Side-chain swaps in a minibinder for a DUF3783 protein

The target is a DUF3783 domain-containing protein from Deferribacter.

Target sequence: MRTTKILVCGMGEIEFGALCKMCEKEKFDEPVIVFEGHKDLLVKDLLKFQPDVENKKATKERMILFNDMPQQEIIRFIETYKKYGFPKPLFCVVTEHNVEWSIEYLLSHLVKEREEVERYHRMRQKR

Starting binder: NKDGVTVLAKFKSKSGEYVTIYLTKDGNLVVVFSEKEDDPDPDNRWYLMYFRASEETIEEAKKL

Nothing here was measured: all structures and effects on binding are computed predictions.

Problem 1. Each trial alters the template, the best binder so far, which is initially the starting design. Is the Asp26Glu, Trp46Phe, Tyr47Phe variant a poorer binder than the template?

Solution. Yes, it is predicted to be far poorer. In the binder's fourth strand, the smaller Phe46 loses tryptophan's packing against target Tyr81, Pro89 and Phe91, while Phe47 lacks the hydroxyl that bonds to target Glu118. Loop residue 26 also loses its salt bridge to target Lys112. Any of these may contribute.

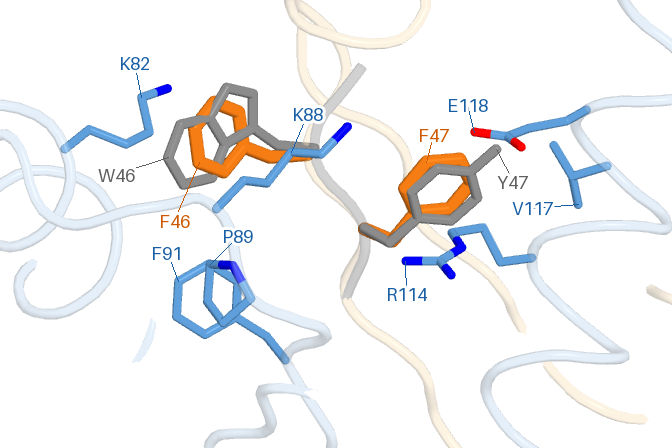
Tyr47Phe and Trp46Phe, with old side chains gray, new ones orange and target residues, including Lys82, Phe91 and Glu118, blue. Here and below, any dashes link polar atoms that lie close in one sampled model; the text goes by what most predictions agree on, which may be fewer bonds.

Problem 2. Do Asp3Phe, Phe51Met and Lys63Thr hurt binding?

Solution. No, predicted binding is essentially unchanged, and the template stays. In the binder's loops, Phe3 gains packing against target Tyr120 and Met123, and Met51 against target His109 and Leu110. Helical Thr63 only grazes the target. Extra contacts need not improve a design.

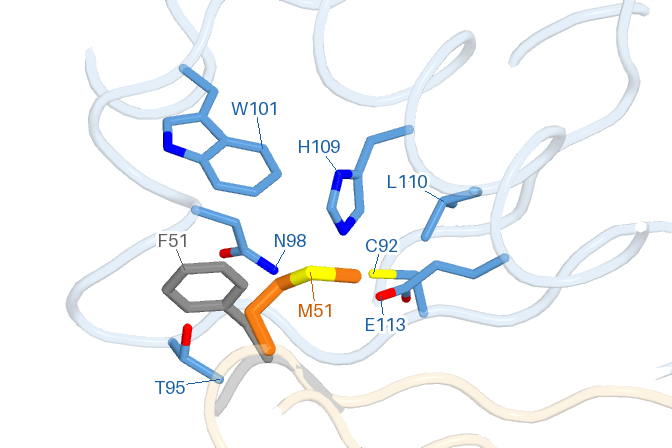
Phe51Met beside target Asn98, Trp101, His109 and Leu110.

Problem 3. Predict the effect of Arg45Gln, Phe51Trp and Arg52Ser on complex formation.

Solution. It is predicted to be strongly disfavoured. These loop swaps remove Arg45's salt bridge to target Glu118 and Arg52's hydrogen bond to target His97. Binder Tyr47 also lets go of Glu118. Trp51's broader packing apparently cannot compensate.

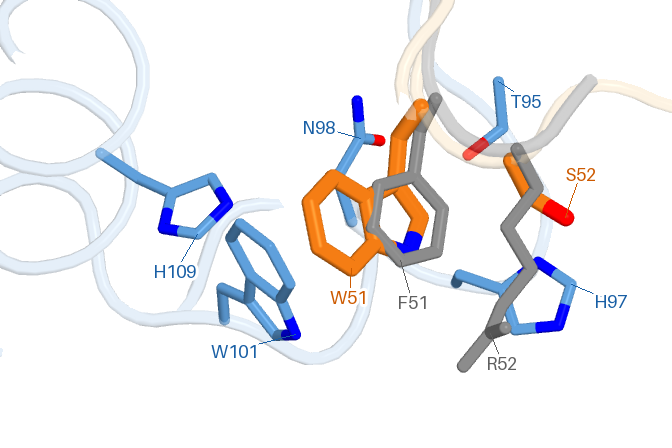
Phe51Trp and Arg52Ser near target His97, Asn98 and Trp101.

Problem 4. Val7Ser with Pro42Asp: good idea or bad idea for binding?

Solution. Bad idea; predicted binding drops sharply. Val7, in the binder's first strand, rests against target Tyr120, a ring that small, polar serine hardly reaches. Replacing Pro42 costs a backbone hydrogen bond to target Lys88, perhaps by loosening the loop.

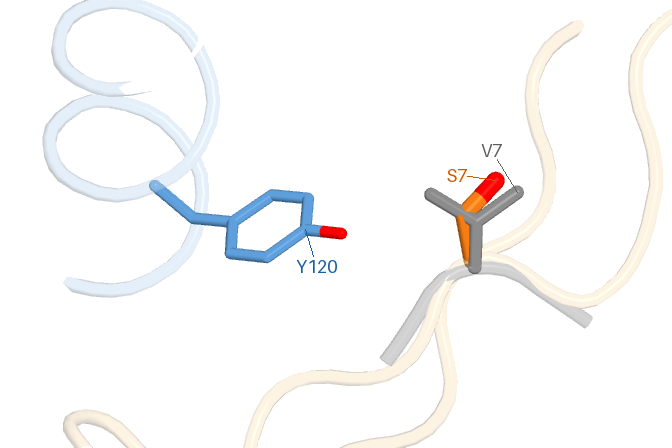
Val7Ser beside target Tyr120.

Problem 5. Is the Asn28Gly, Arg45Tyr, Phe51Asp variant a poorer binder than the template?

Solution. No, it is modelled as equivalent and is not kept. Binder Gly28 gives up hydrogen bonds to target His109 and Glu113, and Tyr45 forfeits the salt bridge. Binder Asp51 gains hydrogen bonds to target Thr95 and Asn98, possibly offsetting those losses.

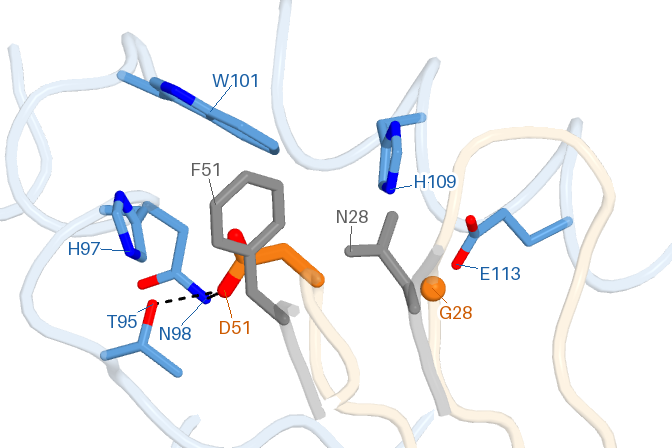
Phe51Asp and Asn28Gly near target Thr95, Asn98, His109 and Glu113.

Problem 6. Do Tyr22Asn, Phe51Tyr and Leu64Glu hurt binding?

Solution. Yes, predicted binding suffers greatly. In the binder's second strand, Asn22 loses tyrosine's packing with target Tyr120 and its hydrogen bond to target His121. At the binder's end, charged Glu64 largely abandons target Gln71 and Ile75. These losses probably outweigh the contacts Tyr51 adds.

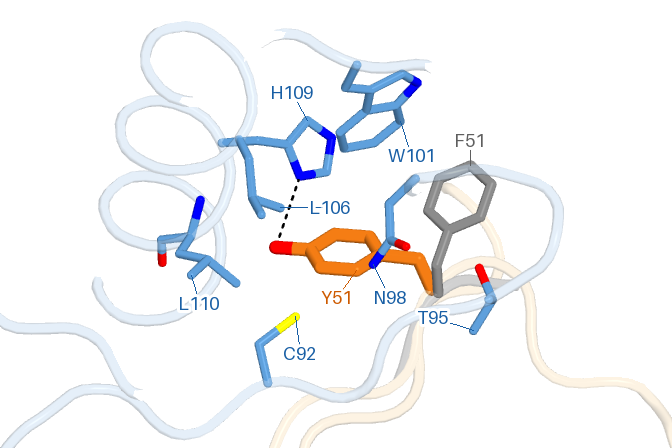
Phe51Tyr among target Thr95, Asn98, Trp101 and His109.

Problem 7. Predict the effect of Lys25Arg and Leu48Glu on complex formation.

Solution. It is predicted to be disfavoured. Binder Leu48, on the fourth strand, nestles among target Phe66, Ile74, Ile78, Phe91 and Cys92, whereas glutamate retains only Phe91. A charge in this oily pocket is the likelier cause, since binder Lys25 has little contact to lose.

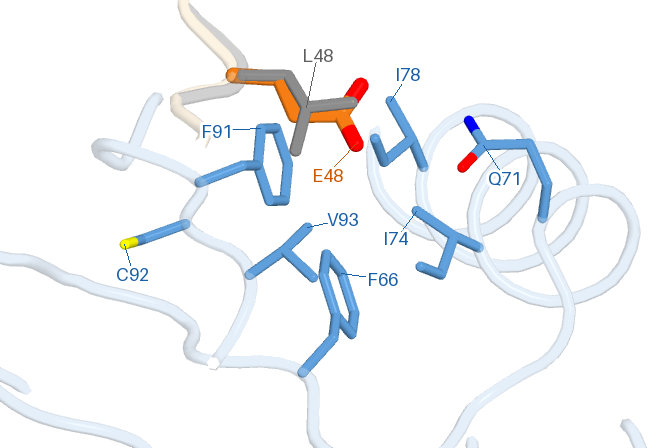
Leu48Glu facing target Phe66, Ile74, Ile78 and Phe91.

Problem 8. Val7Glu, Ser34Ala and Phe51Pro: good idea or bad idea?

Solution. Bad idea; computed binding falls. Binder Glu7 trades packing against target Tyr120 for a salt bridge to target Arg124. Pro51 widens its loop's contacts, and position 34 stays off the interface. Losing the Tyr120 contact may matter, as in trial 4, but neither trial isolates it.

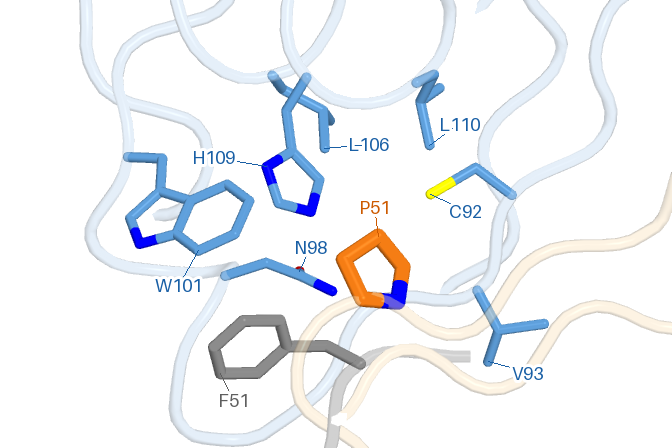
Phe51Pro among target Cys92, Asn98, Trp101 and Leu110.

Problem 9. Is the Lys25Tyr, Asp39Ser, Met49Ser variant a poorer binder than the template?

Solution. No, it is predicted to be equivalent, so the template stands. Binder Ser49 sheds methionine's packing against target Leu90, Leu110, Glu113 and Arg114. It keeps the backbone pairing with target Phe91 and Val93 and adds a hydrogen bond to Glu113, which may compensate. The other swaps lie in peripheral loops.

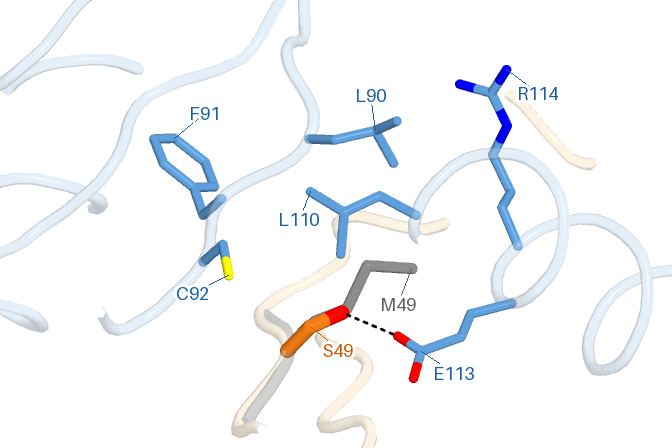
Met49Ser near target Leu90, Leu110 and Glu113.

Problem 10. Do Arg45Tyr and Met49Tyr hurt binding?

Solution. Yes, they are predicted to hurt. Binder Tyr49 preserves the strand pairing but loses target Arg114, and Tyr45 cannot form the salt bridge to target Glu118. Between them, binder Tyr47 loses some packing, suggesting that the new rings disturb its fit.

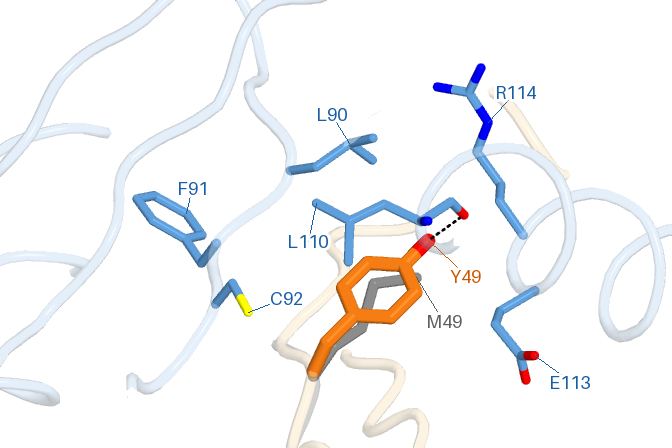
Met49Tyr near target Leu90, Cys92, Leu110 and Arg114.

Problem 11. Predict the effect of Pro40Asn, Arg45Tyr and Leu48Ile on complex formation.

Solution. It is predicted to be heavily disfavoured. Binder Ile48 retains only target Ile78 from leucine's pocket, and neighbouring Tyr47 loses its backbone bond to target Phe91. Isoleucine branches nearer the backbone, so shape may matter as much as greasiness. However, binder Asn40 also loses a backbone bond to target Gln125, and Arg45's salt bridge is gone.

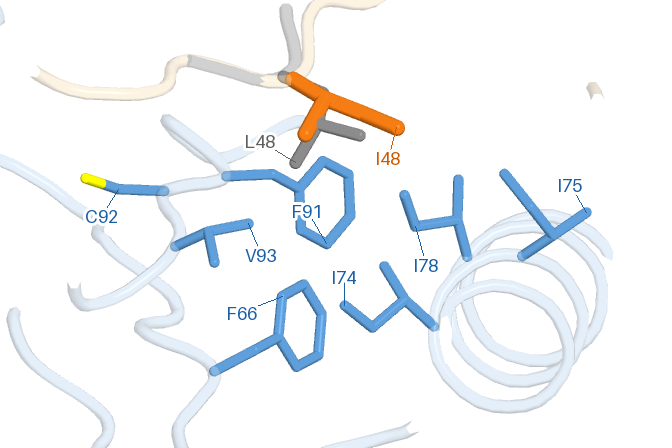
Leu48Ile facing target Phe66, Ile74, Ile78 and Phe91.

Problem 12. Asp3Tyr, Phe51Asp and Ala61Leu: good idea or bad idea?

Solution. Good idea; predicted affinity rises, and this variant becomes the template. Binder Asp51 still lies against target Asn98 and Trp101 and now hydrogen bonds to Asn98 and His109, despite the nearby negative charge of target Glu113. Leu61, on the binder's helix, settles against target Gln71, while Tyr3 finds no lasting contact. Asp51 also appears in the neutral trial 5, so it cannot take sole credit.

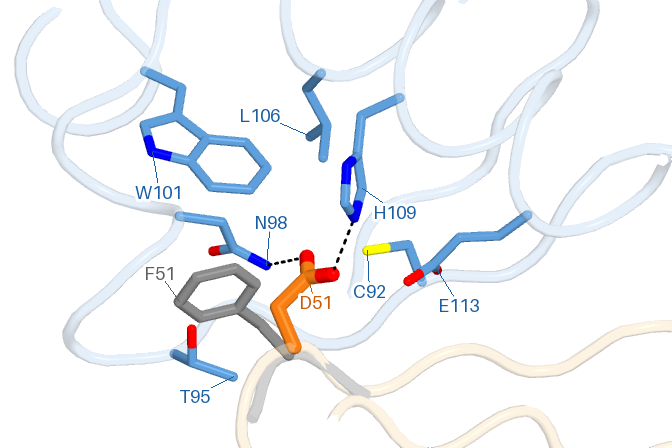
Phe51Asp among target Asn98, Trp101, His109 and Glu113.

Problem 13. Is the Phe33Leu, Asp38Val variant a poorer binder than the new template?

Solution. Yes, it is predicted to be poorer. In the binder's third strand, residue 33 shifts from target Ile75 to Ile78, and binder Glu60 loses its backbone bond to target Gln71. Val38 also removes a potentially useful negative charge from a binder loop near target Arg124.

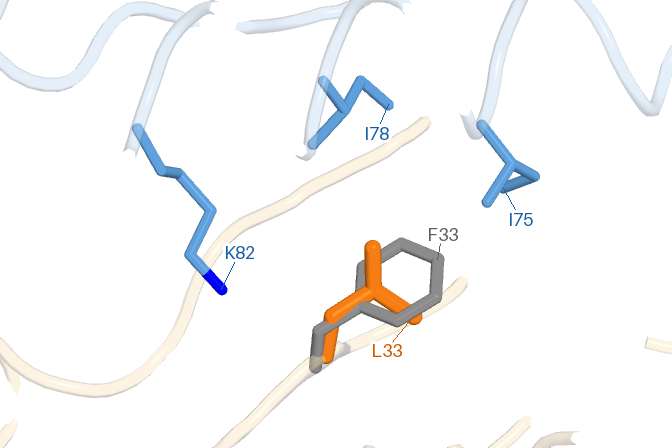
Phe33Leu beside target Ile75, Ile78 and Lys82.

Problem 14. Do Tyr50Trp, Glu60Tyr and Leu61Thr hurt binding?

Solution. Yes, modelled binding weakens. Binder Trp50 extends its packing from target Val93 to Gln71 and Thr95. In the binder's helix, Tyr60 exchanges a backbone hydrogen bond to Gln71 for packing, while Thr61 exchanges packing for a hydrogen bond. These contacts do not clearly explain the decline.

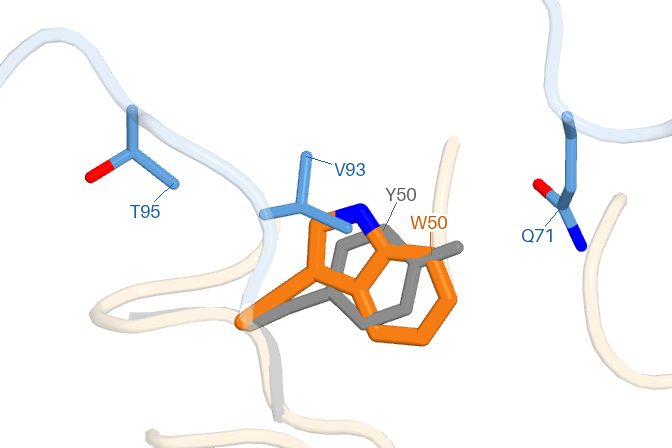
Tyr50Trp beside target Gln71, Val93 and Thr95.

Problem 15. Predict the effect of Val30Ile and Arg52Gly on complex formation.

Solution. It is predicted to be favoured, and both swaps join the template. Ile30, in the binder's third strand, meets target Glu113 and Val117 as valine does, while Gly52 surrenders the hydrogen bond to target His97. Snugger filling or a freer loop might help, but the contacts leave the gain unexplained.

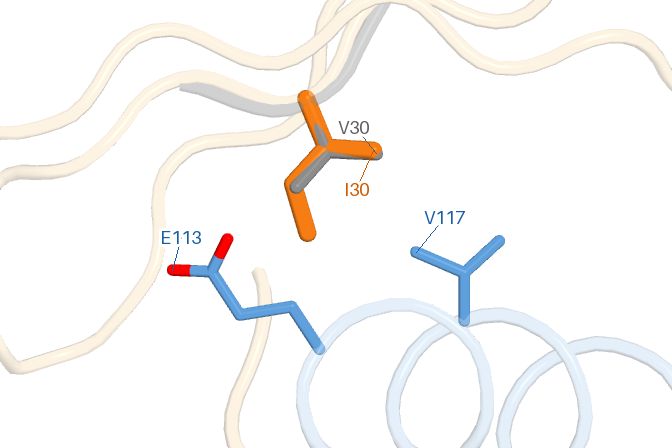
Val30Ile against target Glu113 and Val117.

Problem 16. Asp38Leu with Tyr50Asn: good idea or bad idea?

Solution. Bad idea; predicted binding falls steeply. The variant cannot be placed reliably on the target, so its contacts are unknown. In the template, Asp38 forms a salt bridge with target Arg124 and Tyr50 covers target Val93. Losing either could be responsible.

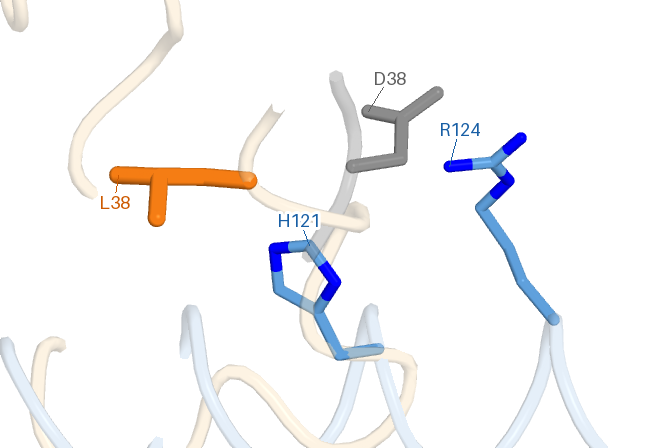
Asp38Leu near target His121 and Arg124, with the variant laid onto the template's pose.

Problem 17. Is the Ile30Asp, Met49Ser variant a poorer binder than the template?

Solution. Yes, it is expected to be poorer. Binder Asp30 puts a negative charge beside target Glu113. Ser49 loses methionine's packing, this time without a hydrogen bond to Glu113. Its tolerance in trial 9 points toward repulsion from Asp30, although that trial uses a different template.

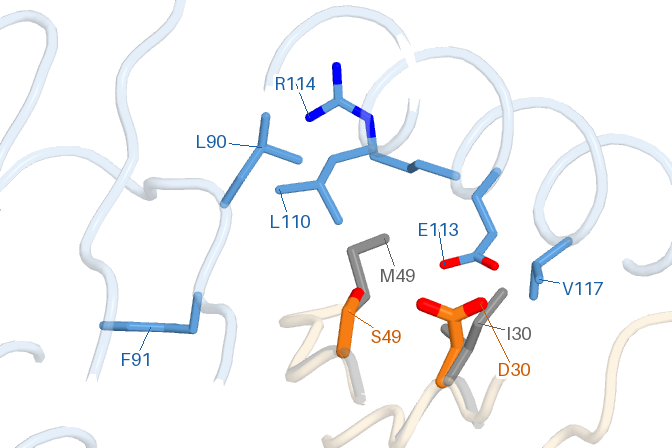
Met49Ser and Ile30Asp near target Leu90, Leu110, Glu113 and Val117.

Problem 18. Do Gly4Asn, Asp39Lys and Arg45Trp hurt binding?

Solution. No, computed binding holds steady, and the template is retained. Binder Trp45 loses the salt bridge to target Glu118 but keeps its backbone bond to target Lys88 and its packing with target His121. A new hydrogen bond from binder Asn4 to target Glu116 may compensate. Lys39 makes no stable contact.

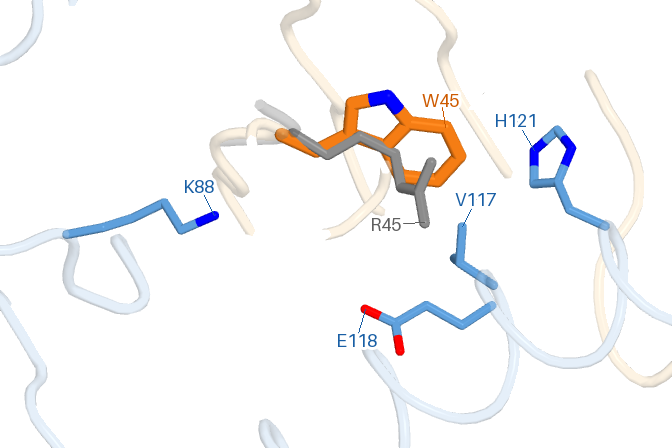
Arg45Trp near target Lys88, Glu118 and His121.

Problem 19. Predict the effect of Arg45Ser, Asp51Phe and Leu61Thr on complex formation.

Solution. It is predicted to be disfavoured. Binder Ser45 reaches neither target Glu118 nor His121. Phe51 packs more widely than aspartate but loses the hydrogen bonds to target Asn98 and His109. Thr61's new bond to target Gln71 seems insufficient to make up the difference.

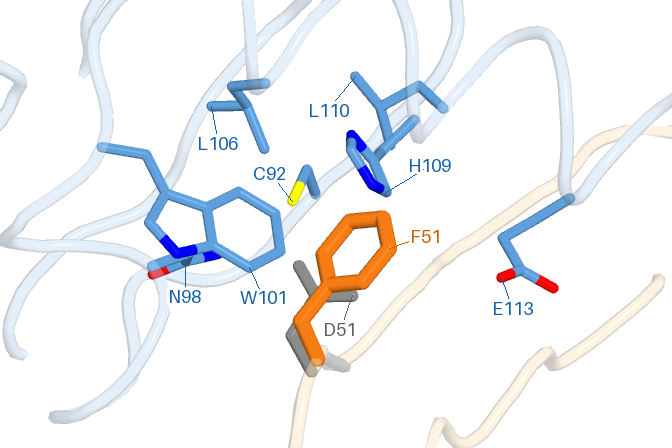
Asp51Phe among target Asn98, Trp101, Leu106 and His109.

The best design is the template from trial 15. It carries Asp3Tyr, Val30Ile, Phe51Asp, Arg52Gly and Ala61Leu, has a confidently modelled interface, and is predicted to bind far better than the start.

Final binder: NKYGVTVLAKFKSKSGEYVTIYLTKDGNLIVVFSEKEDDPDPDNRWYLMYDGASEETIEELKKL

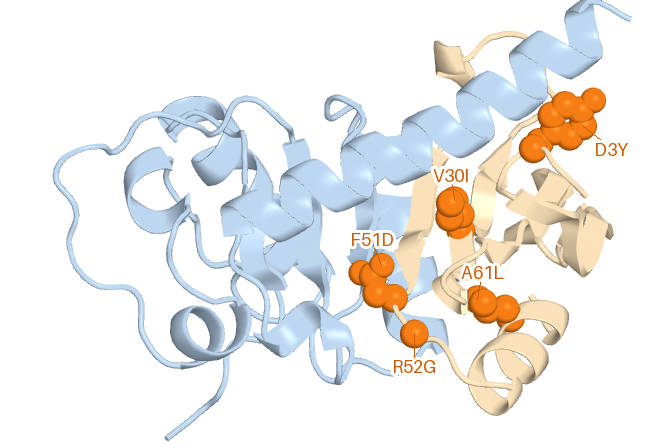
The final complex, with the target pale blue, the binder pale orange and side chains that differ from the start as orange spheres.

The predictions favour a binder whose fourth strand pairs with target Phe91 and Val93 through the backbones of residues 47 and 49. Along that strand they favour a large aromatic at 46, tyrosine at 47 to reach target Glu118, leucine at 48 for the hydrophobic pocket, and tyrosine at 50. Methionine suits 49, where serine is tolerated in one setting.

Around the strand, they favour binder Val7 and Tyr22 against target Tyr120, isoleucine at 30 against target Val117, Phe33 and Leu64 against target Ile75, and aspartate at 38 near target Arg124. Arginine suits binder position 45, though aromatics sometimes serve. The loop after the strand does best with hydrogen-bonding aspartate at 51 and glycine at 52.

The predictions argue against a negative charge at binder position 30 or 48, isoleucine at 48, and smaller side chains in place of the aromatics at 22, 46 and 50. Because every trial combines swaps, each of these preferences remains an inference.